Student: Which surface of this archaeal RNA 2',3'-cyclic phosphodiesterase does the minibinder cover?

The target sequence is MRLFVAVELPGKIRRRLGEAAKDLPENGLKKVESGKMHISLKFLGEVGEGELDRLIKSLGNVEFFPFFVEVEGVGAFPSREYVRVIWAGTKSRGLDELAEKVEKALGGLFSRENRAFSGHVTLARVRKKSDFSGFFGKYDMEKFGKLQVNKFMLMKSVLQRGGSEYSVVAEFPAKST

The starting binder is MKLSKELREALIEASAAIITEREIALSPTDDYEKLYPENIEYLEQLTDDDLLDFVDKVVIRGQ

This is the structural model for those sequences.
Amino acid sequence: MRLFVAVELPGKIRRRLGEAAKDLPENGLKKVESGKMHISLKFLGEVGEGELDRLIKSLGNVEFFPFFVEVEGVGAFPSREYVRVIWAGTKSRGLDELAEKVEKALGGLFSRENRAFSGHVTLARVRKKSDFSGFFGKYDMEKFGKLQVNKFMLMKSVLQRGGSEYSVVAEFPAKST
Amino acid sequence: MKLSKELREALIEASAAIITEREIALSPTDDYEKLYPENIEYLEQLTDDDLLDFVDKVVIRGQ
């Protein structure tokens, strides 16, 4: 099964991101449905069912207190000149720390990500080279909202004809304050 | 500058492999078998000049 670790977005933020994504063209890219938008912490790839209990136990050892995330601004991968992915940015020391704790908890099971964590929300995947400078100019300083993170999830992804379908495998709550 | 057909194909294939690996780390909901052909298709649409610029800035320099 294909698994990843993520933080859920509130419906209010998903709706604001979905409204912003309406300014992207309908052709030449595939928009993420607003109901599927999330903040990814780590991609795990293909994980055997025999490893699932060990994975859940390792993630259950991650301890964190609730923290806030600001969802703001937009960007591109690999660059604004050569856009393959359009994303909304995040600002949160707590999110950076949680991502690091997840990396450490899984260090015995999965390869460590070599690049510094940069929290984001994928909005669209671009299929052909296009100029998105107008979109970036409009939303570069946009604030999409603030969320409190009280849990993270282990998610399952299944590729289907109409796109990926997601289901929650496990939830991992923050510690009580 | 124009690239030979063979050199253009080699640059596209190598670049697609590299950016697909980087893209998987960014977007954990897809895999190599889906993303690699999409990156090939994207790079095939570039002019020779844009492809060389992509290789220099994105693949080599990581910008």
């Amino acid at each position: 099964m294909r698994l990843f670790v993520a933080v859920e977005l509130p419906g209010k933020i998903r709706r604001r991101l979905g409204e912003a994504a309406k300014d992207l063209p309908e052709n030449g890219l595939k928009k993420v449905e607003s109901g599927k938008m999330h903040i990814s912490l780590k991609f795990l790839g293909e994980v055997g069912e025999g490893e699932l209990d060990r994975l859940i136990k390792s993630l259950g050892n991650v301890e964190f207190f609730p923290f806030f995330v600001e969802v703001e601004g937009v960007g591109a991968f690999p660059s604004r000149e050569y856009v393959r992915v359009i994303w909304a940015g995040t600002k949160s020391r707590g999110l950076d720390e949680l991502a690091e704790k997840v990396e450490k908890a899984l260090g015995g099971l999965f390869s460590r990500e070599n690049r510094a964590f940069s929290g984001h929300v994928t909005l669209a995947r671009v299929r052909k080279k296009s100029d998105f400078s107008g979109f970036f100019g409009k939303y570069d300083m946009e604030k999409f909202g603030k969320l409190q993170v009280n849990k993270f999830m282990l998610m399952k992804s299944v590729l289907q004809r109409g796109g990926s379908e997601y289901s929650v495998v496990a939830e991992f709550p923050a510690k009580s304050t | 500058m124009k690239l030979s057909k063979e050199l253009r194909e080699a640059l596209i294939e190598a670049s697609a492999a590299i950016i697909t690996e980087r893209e998987i780390a960014l977007s954990p909901t897809d895999d190599y078998e889906k993303l690699y052909p999409e990156n090939i298709e994207y790079l095939e649409q570039l002019t020779d000049d844009d492809l060389l610029d992509f290789v220099d800035k994105v693949v080599i320099r990581g910008q």

Tutor: It covers several strands and neighbouring loops, where aromatic side chains lie among many positively charged ones. Every structure and binding outcome we discuss is computed, not measured.

Student: Binder S27, in the loop after helix 1, hydrogen-bonds to target R125. Is it correct to say that S27F outperforms the starting design?

Tutor: Correct; it is predicted to bind better. F27 nestles against target F77, W87 and H120, and covering those rings probably outweighs the lost hydrogen bond. This mutant becomes the reference.

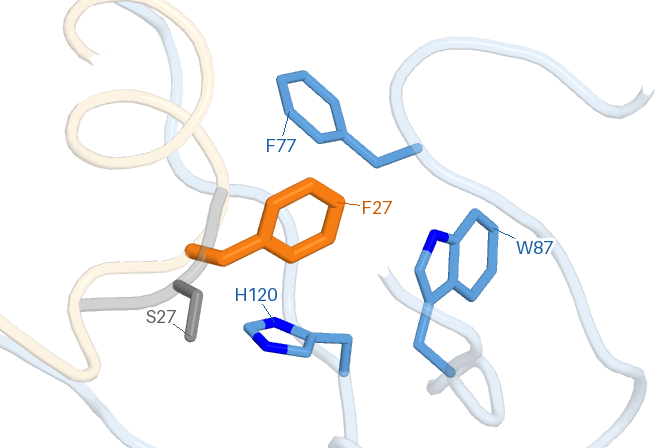
S27F beside target F77, W87 and H120, with the old side chain gray (overlaid on the new pose), the new one orange and target residues blue. Only one of the repeated predictions is pictured each time, with dashes for its possible hydrogen bonds; the description keeps to bonds found in a majority of the models.

Student: Binder E23 in helix 1 touches target F77 and pairs with R125, while loop residue D31 pairs with target R2. Is E23I+D31E likely to strengthen binding?

Tutor: No, it is probably neutral. I23 lies against target F77 and V85, and E31 takes up a salt bridge with R125. Gains and losses may cancel, and the reference stays.

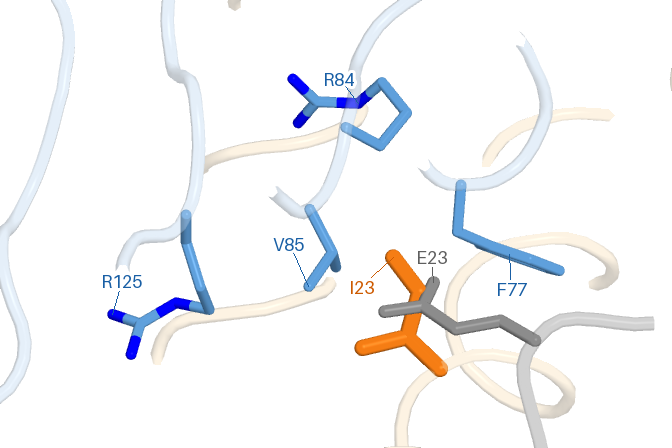
E23I with target F77, R84, V85 and R125.

Student: I19 in helix 1 only grazes target F77. If the binder carried I19E, would binding get stronger?

Tutor: No, predicted binding stays about the same. E19 merely brushes target F77 and P78, apparently too peripheral for its charge to matter.

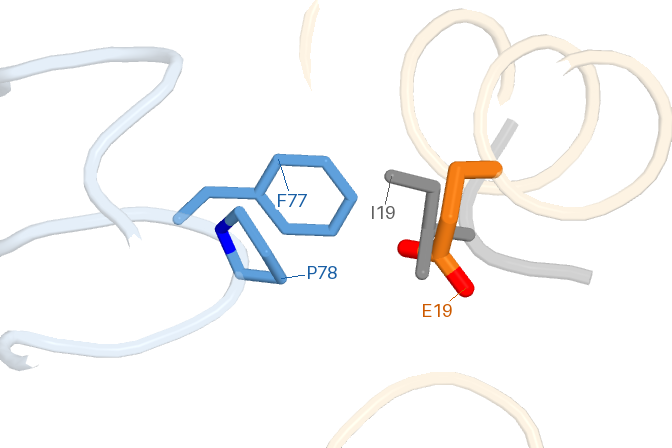
I19E with target F77 and P78.

Student: Binder N39 in helix 2 hydrogen-bonds to target R84. D50 in helix 3 makes a backbone hydrogen bond with target Y82 and a salt bridge with K129. Does N39F+D50M outperform the reference?

Tutor: No, it is predicted to underperform badly. The model cannot place this binder reliably, so there are no new contacts to interpret. Losing polar partners for R84 and K129 may hurt, but neither substitution can be singled out.

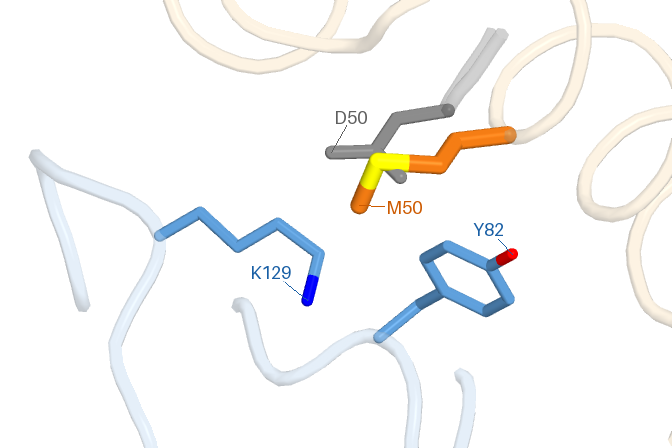
D50M with target Y82 and K129.

Student: The binder's last residue, Q63, hardly reaches target P78 and S79. Is Q63E likely to help?

Tutor: No, the predicted effect is neutral. E63 stays just as remote, and a charge with no partner presumably adds little.

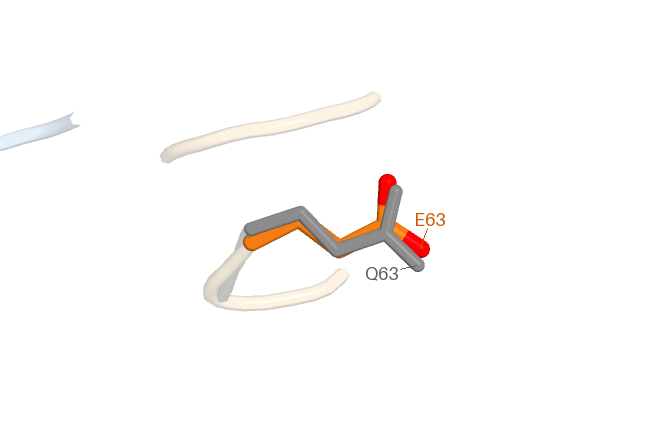
Q63E, with no target residue near enough to draw.

Student: L26 in helix 1 rests on target F77, and K57 in helix 3 pairs with target E81. Would the binder hold more strongly with L26W+K57H?

Tutor: No, modelled binding weakens sharply. W26 touches target F77 and V85, while H57 meets Y82 without the salt bridge. Binder R22, E23 and F27 all lose F77, which suggests crowding by tryptophan, though the lost charge pair may also count.

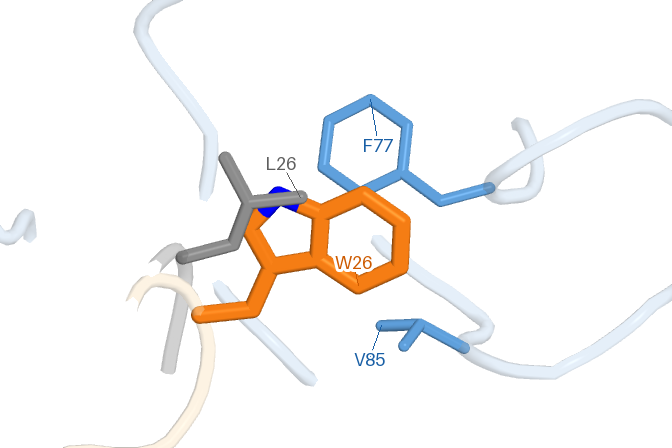
L26W with target F77 and V85, the old binder overlaid on the new pose.

Student: Binder F27 sits against target F77, W87 and H120. Is it correct that F27Y outperforms the reference?

Tutor: Incorrect; it falls far behind in the predictions. Y27 keeps target F77 and H120 but trades W87 for V85, and binder R22 and E23 come off F77. The added hydroxyl probably fits poorly in this snug, largely nonpolar site.

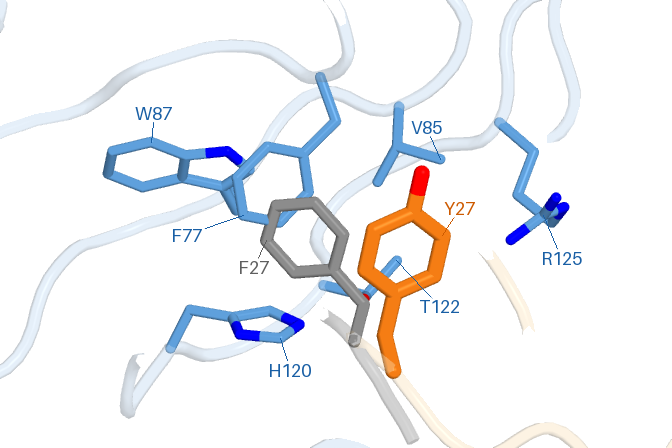
F27Y with target F77, V85, W87, H120, T122 and R125.

Student: Binder Q45, ending helix 2, hydrogen-bonds to the backbone of target R127 and leans on K128. Is Q45N likely to strengthen binding?

Tutor: No, probably neutral. The shorter amide keeps the hydrogen bond and lets go of K128, so that contact seems dispensable. The reference remains S27F.

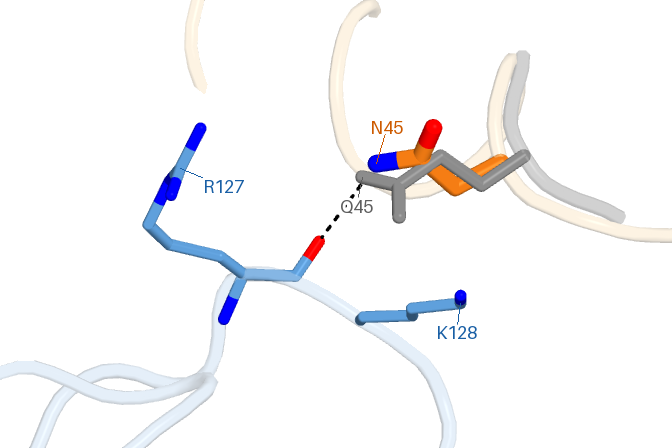
Q45N with target R127 and K128.

Student: What if the binder carried N39W+Q45N, changing both its hydrogen-bond partner for target R84 and the glutamine touching R127 and K128?

Tutor: Predicted binding gets stronger. W39 lies against target P78 and R84, while N45 has no lasting contact. Since Q45N alone is neutral, tryptophan is the likely contributor, its broad ring suiting proline and arginine. The failure of N39F+D50M therefore need not mean that position 39 rejects aromatics. Both substitutions join the reference.

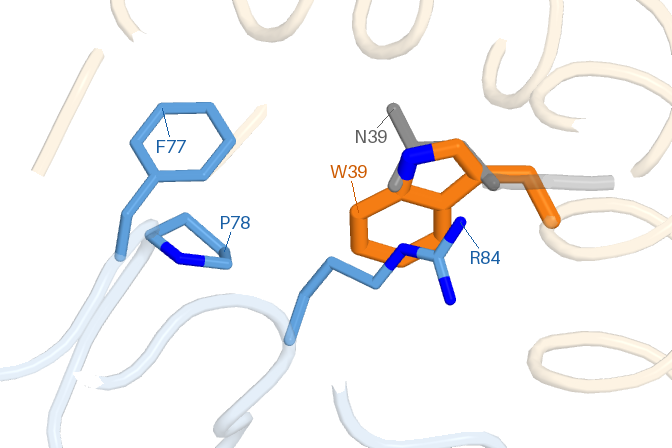
N39W with target F77, P78 and R84.

Student: Binder R22 in helix 1 touches target F77 and the like-charged R115. Loop residue D30 hydrogen-bonds to target S164 and, through backbone, to R2. Does R22H+D30S outperform the new reference?

Tutor: No, it is predicted to underperform. H22 keeps both neighbours and hydrogen-bonds to R115, while S30 switches to target R125. Binder D31 also loses its salt bridge to target K30, pairing with R2. Removing an acid may unsettle this loop, but the substitutions are not tested separately.

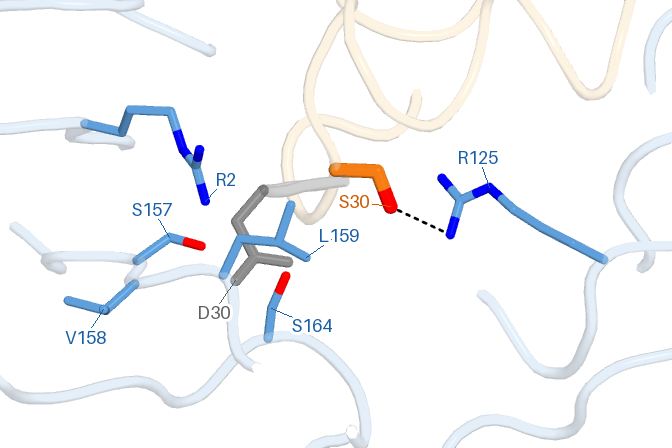
D30S with target R2, R125, S157, V158, L159 and S164.

Student: Binder F27 now contacts target F77, V85, W87 and H120, with a backbone hydrogen bond to R125. Is reverting it with F27S likely to strengthen binding?

Tutor: No, it probably weakens it. Serine only skims target H120, T122 and R125. Binder T29 and D30 make new polar contacts with R125, but these apparently cannot replace the ring. F27 stays.

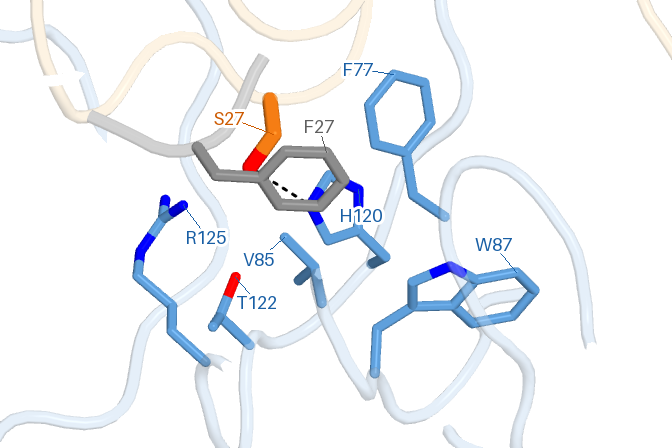
F27S with target F77, V85, W87, H120, T122 and R125.

Student: L35 in helix 2 grazes target R84 and R125. D53 in helix 3 rests on and hydrogen-bonds to target Y82, near the like-charged E81. Would L35M+D53S make the binder hold more strongly?

Tutor: No, computed binding stays about the same. M35 reaches R125, and S53 keeps the hydrogen bond to Y82, suggesting that position 53 can do without a charge. Neither is kept.

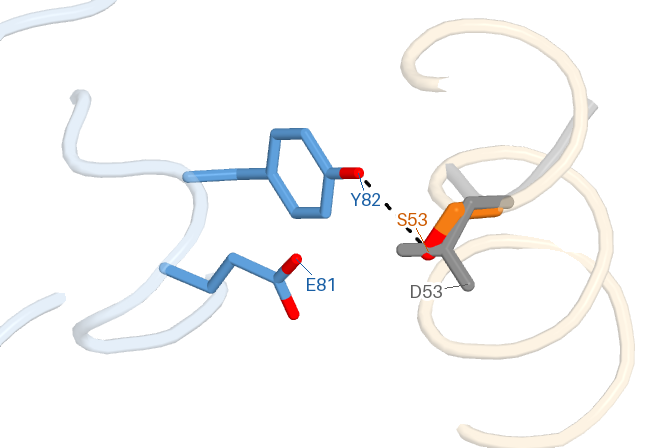
D53S with target E81 and Y82.

Student: Binder Y42 in helix 2 hydrogen-bonds to the backbone of target V83 and lies against V83, R127, K128 and K129. F54 in helix 3 touches target Y82. Is it correct that Y42D+F54M outperforms the reference?

Tutor: Incorrect; it is predicted to do far worse. M54 still touches Y82, while D42 hydrogen-bonds to Y82 and pairs with R84. These polar contacts probably cannot replace tyrosine's broad coverage, although F54M may share the blame.

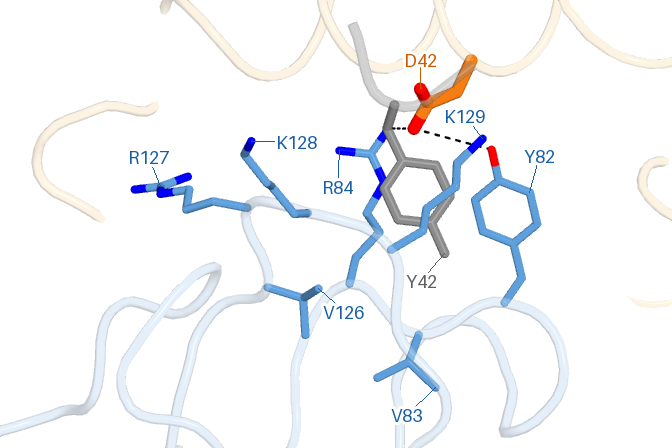
Y42D with target Y82, V83, R84, V126, R127, K128 and K129.

Student: Binder D53 still hydrogen-bonds to target Y82, close to E81. Is D53I likely to strengthen binding?

Tutor: No, it probably weakens it greatly. I53 makes no stable target contact, and distant contacts shift, with binder P28 leaving target S40. Since serine is tolerated alongside L35M, the hydrogen bond to Y82 seems to matter more than relieving charge repulsion.

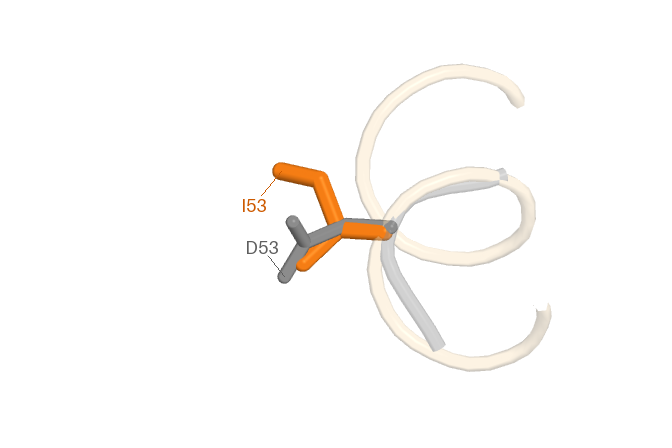
D53I, the old binder overlaid on the new pose, with no target residue near enough to draw.

Student: Binder L26 rests on target F77 and makes a backbone hydrogen bond with H120. L46, in the loop after helix 2, touches target K129. With L26V+L46M, would binding get stronger?

Tutor: No, it is expected to weaken. V26 scarcely reaches target F77, S118 or H120, and M46 moves to Y82. Valine may be too short where tryptophan seems too bulky, but both appear only in double mutants.

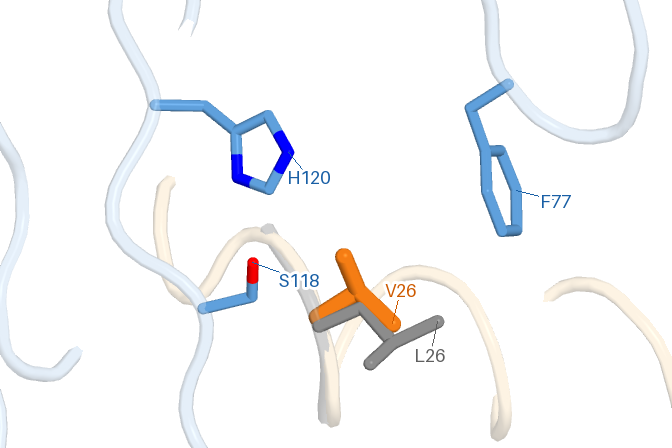
L26V with target F77, S118 and H120, the old binder overlaid on the new pose.

Student: A25 in helix 1 grazes target F43, E113 and R115, while E38 in helix 2 forms salt bridges with target R84 and R127. Does A25V+E38A outperform the reference?

Tutor: No, predicted performance is on par. V25 touches target E113, and A38 only brushes R84. Either those salt bridges contribute little or valine offsets their loss. The reference stands.

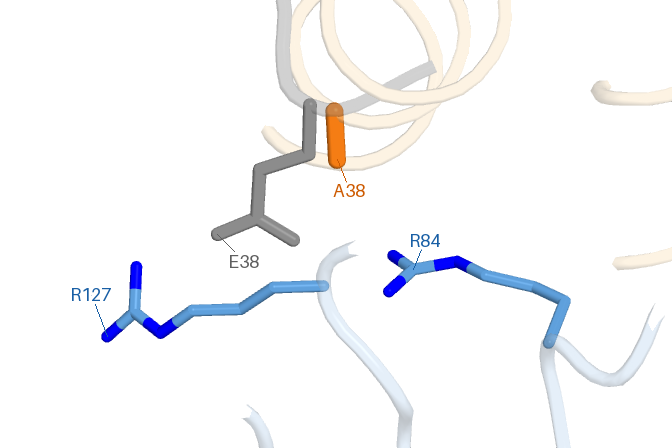
E38A with target R84 and R127.

Student: Binder I19 now rests on target F77, and D31 pairs with target K30. Is I19V+D31E likely to strengthen binding?

Tutor: Yes, it is predicted to, and both substitutions are kept. V19 draws back from F77, E31 retains the salt bridge, and binder D30 gains contact with target S157. These small changes do not clearly explain the gain, and neither substitution is tested alone.

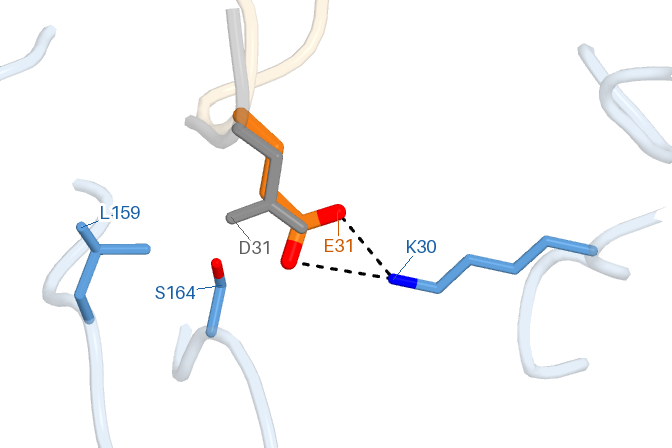
D31E with target K30, L159 and S164.

Student: Which design is best overall?

Tutor: That last mutant, carrying I19V+S27F+D31E+N39W+Q45N. It is predicted to bind far better than the starting design, with a confidently modelled interface.

Its sequence is MKLSKELREALIEASAAIVTEREIALFPTDEYEKLYPEWIEYLENLTDDDLLDFVDKVVIRGQ

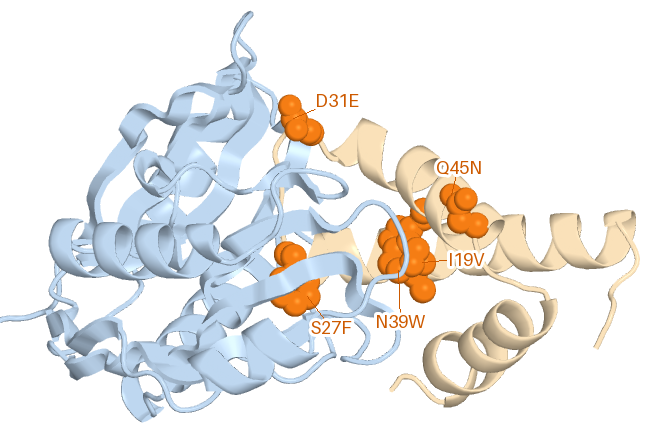
The final complex, with the target pale blue, the binder pale orange and side chains that differ from the start as orange spheres.

Student: So what does this target want from a binder?

Tutor: The predictions favor well-fitted aromatics. The clearest case is phenylalanine at binder position 27, against target F77, V85, W87 and H120. They also favor tryptophan at 39, on target P78 and R84, and a hydrogen-bonding side chain at 53 for target Y82.

With less certainty, because the evidence comes from double mutants, they favor leucine at binder 26 and tyrosine at 42, along with acids at 30, 31 and 50, facing target S164, K30 and K129 respectively, and lysine at 57 for target E81. Binder positions 19, 45 and 63 look tolerant.

They argue against tyrosine or serine at 27 and isoleucine at 53, and more tentatively against resizing L26 or trading the ring at 42 for a charge.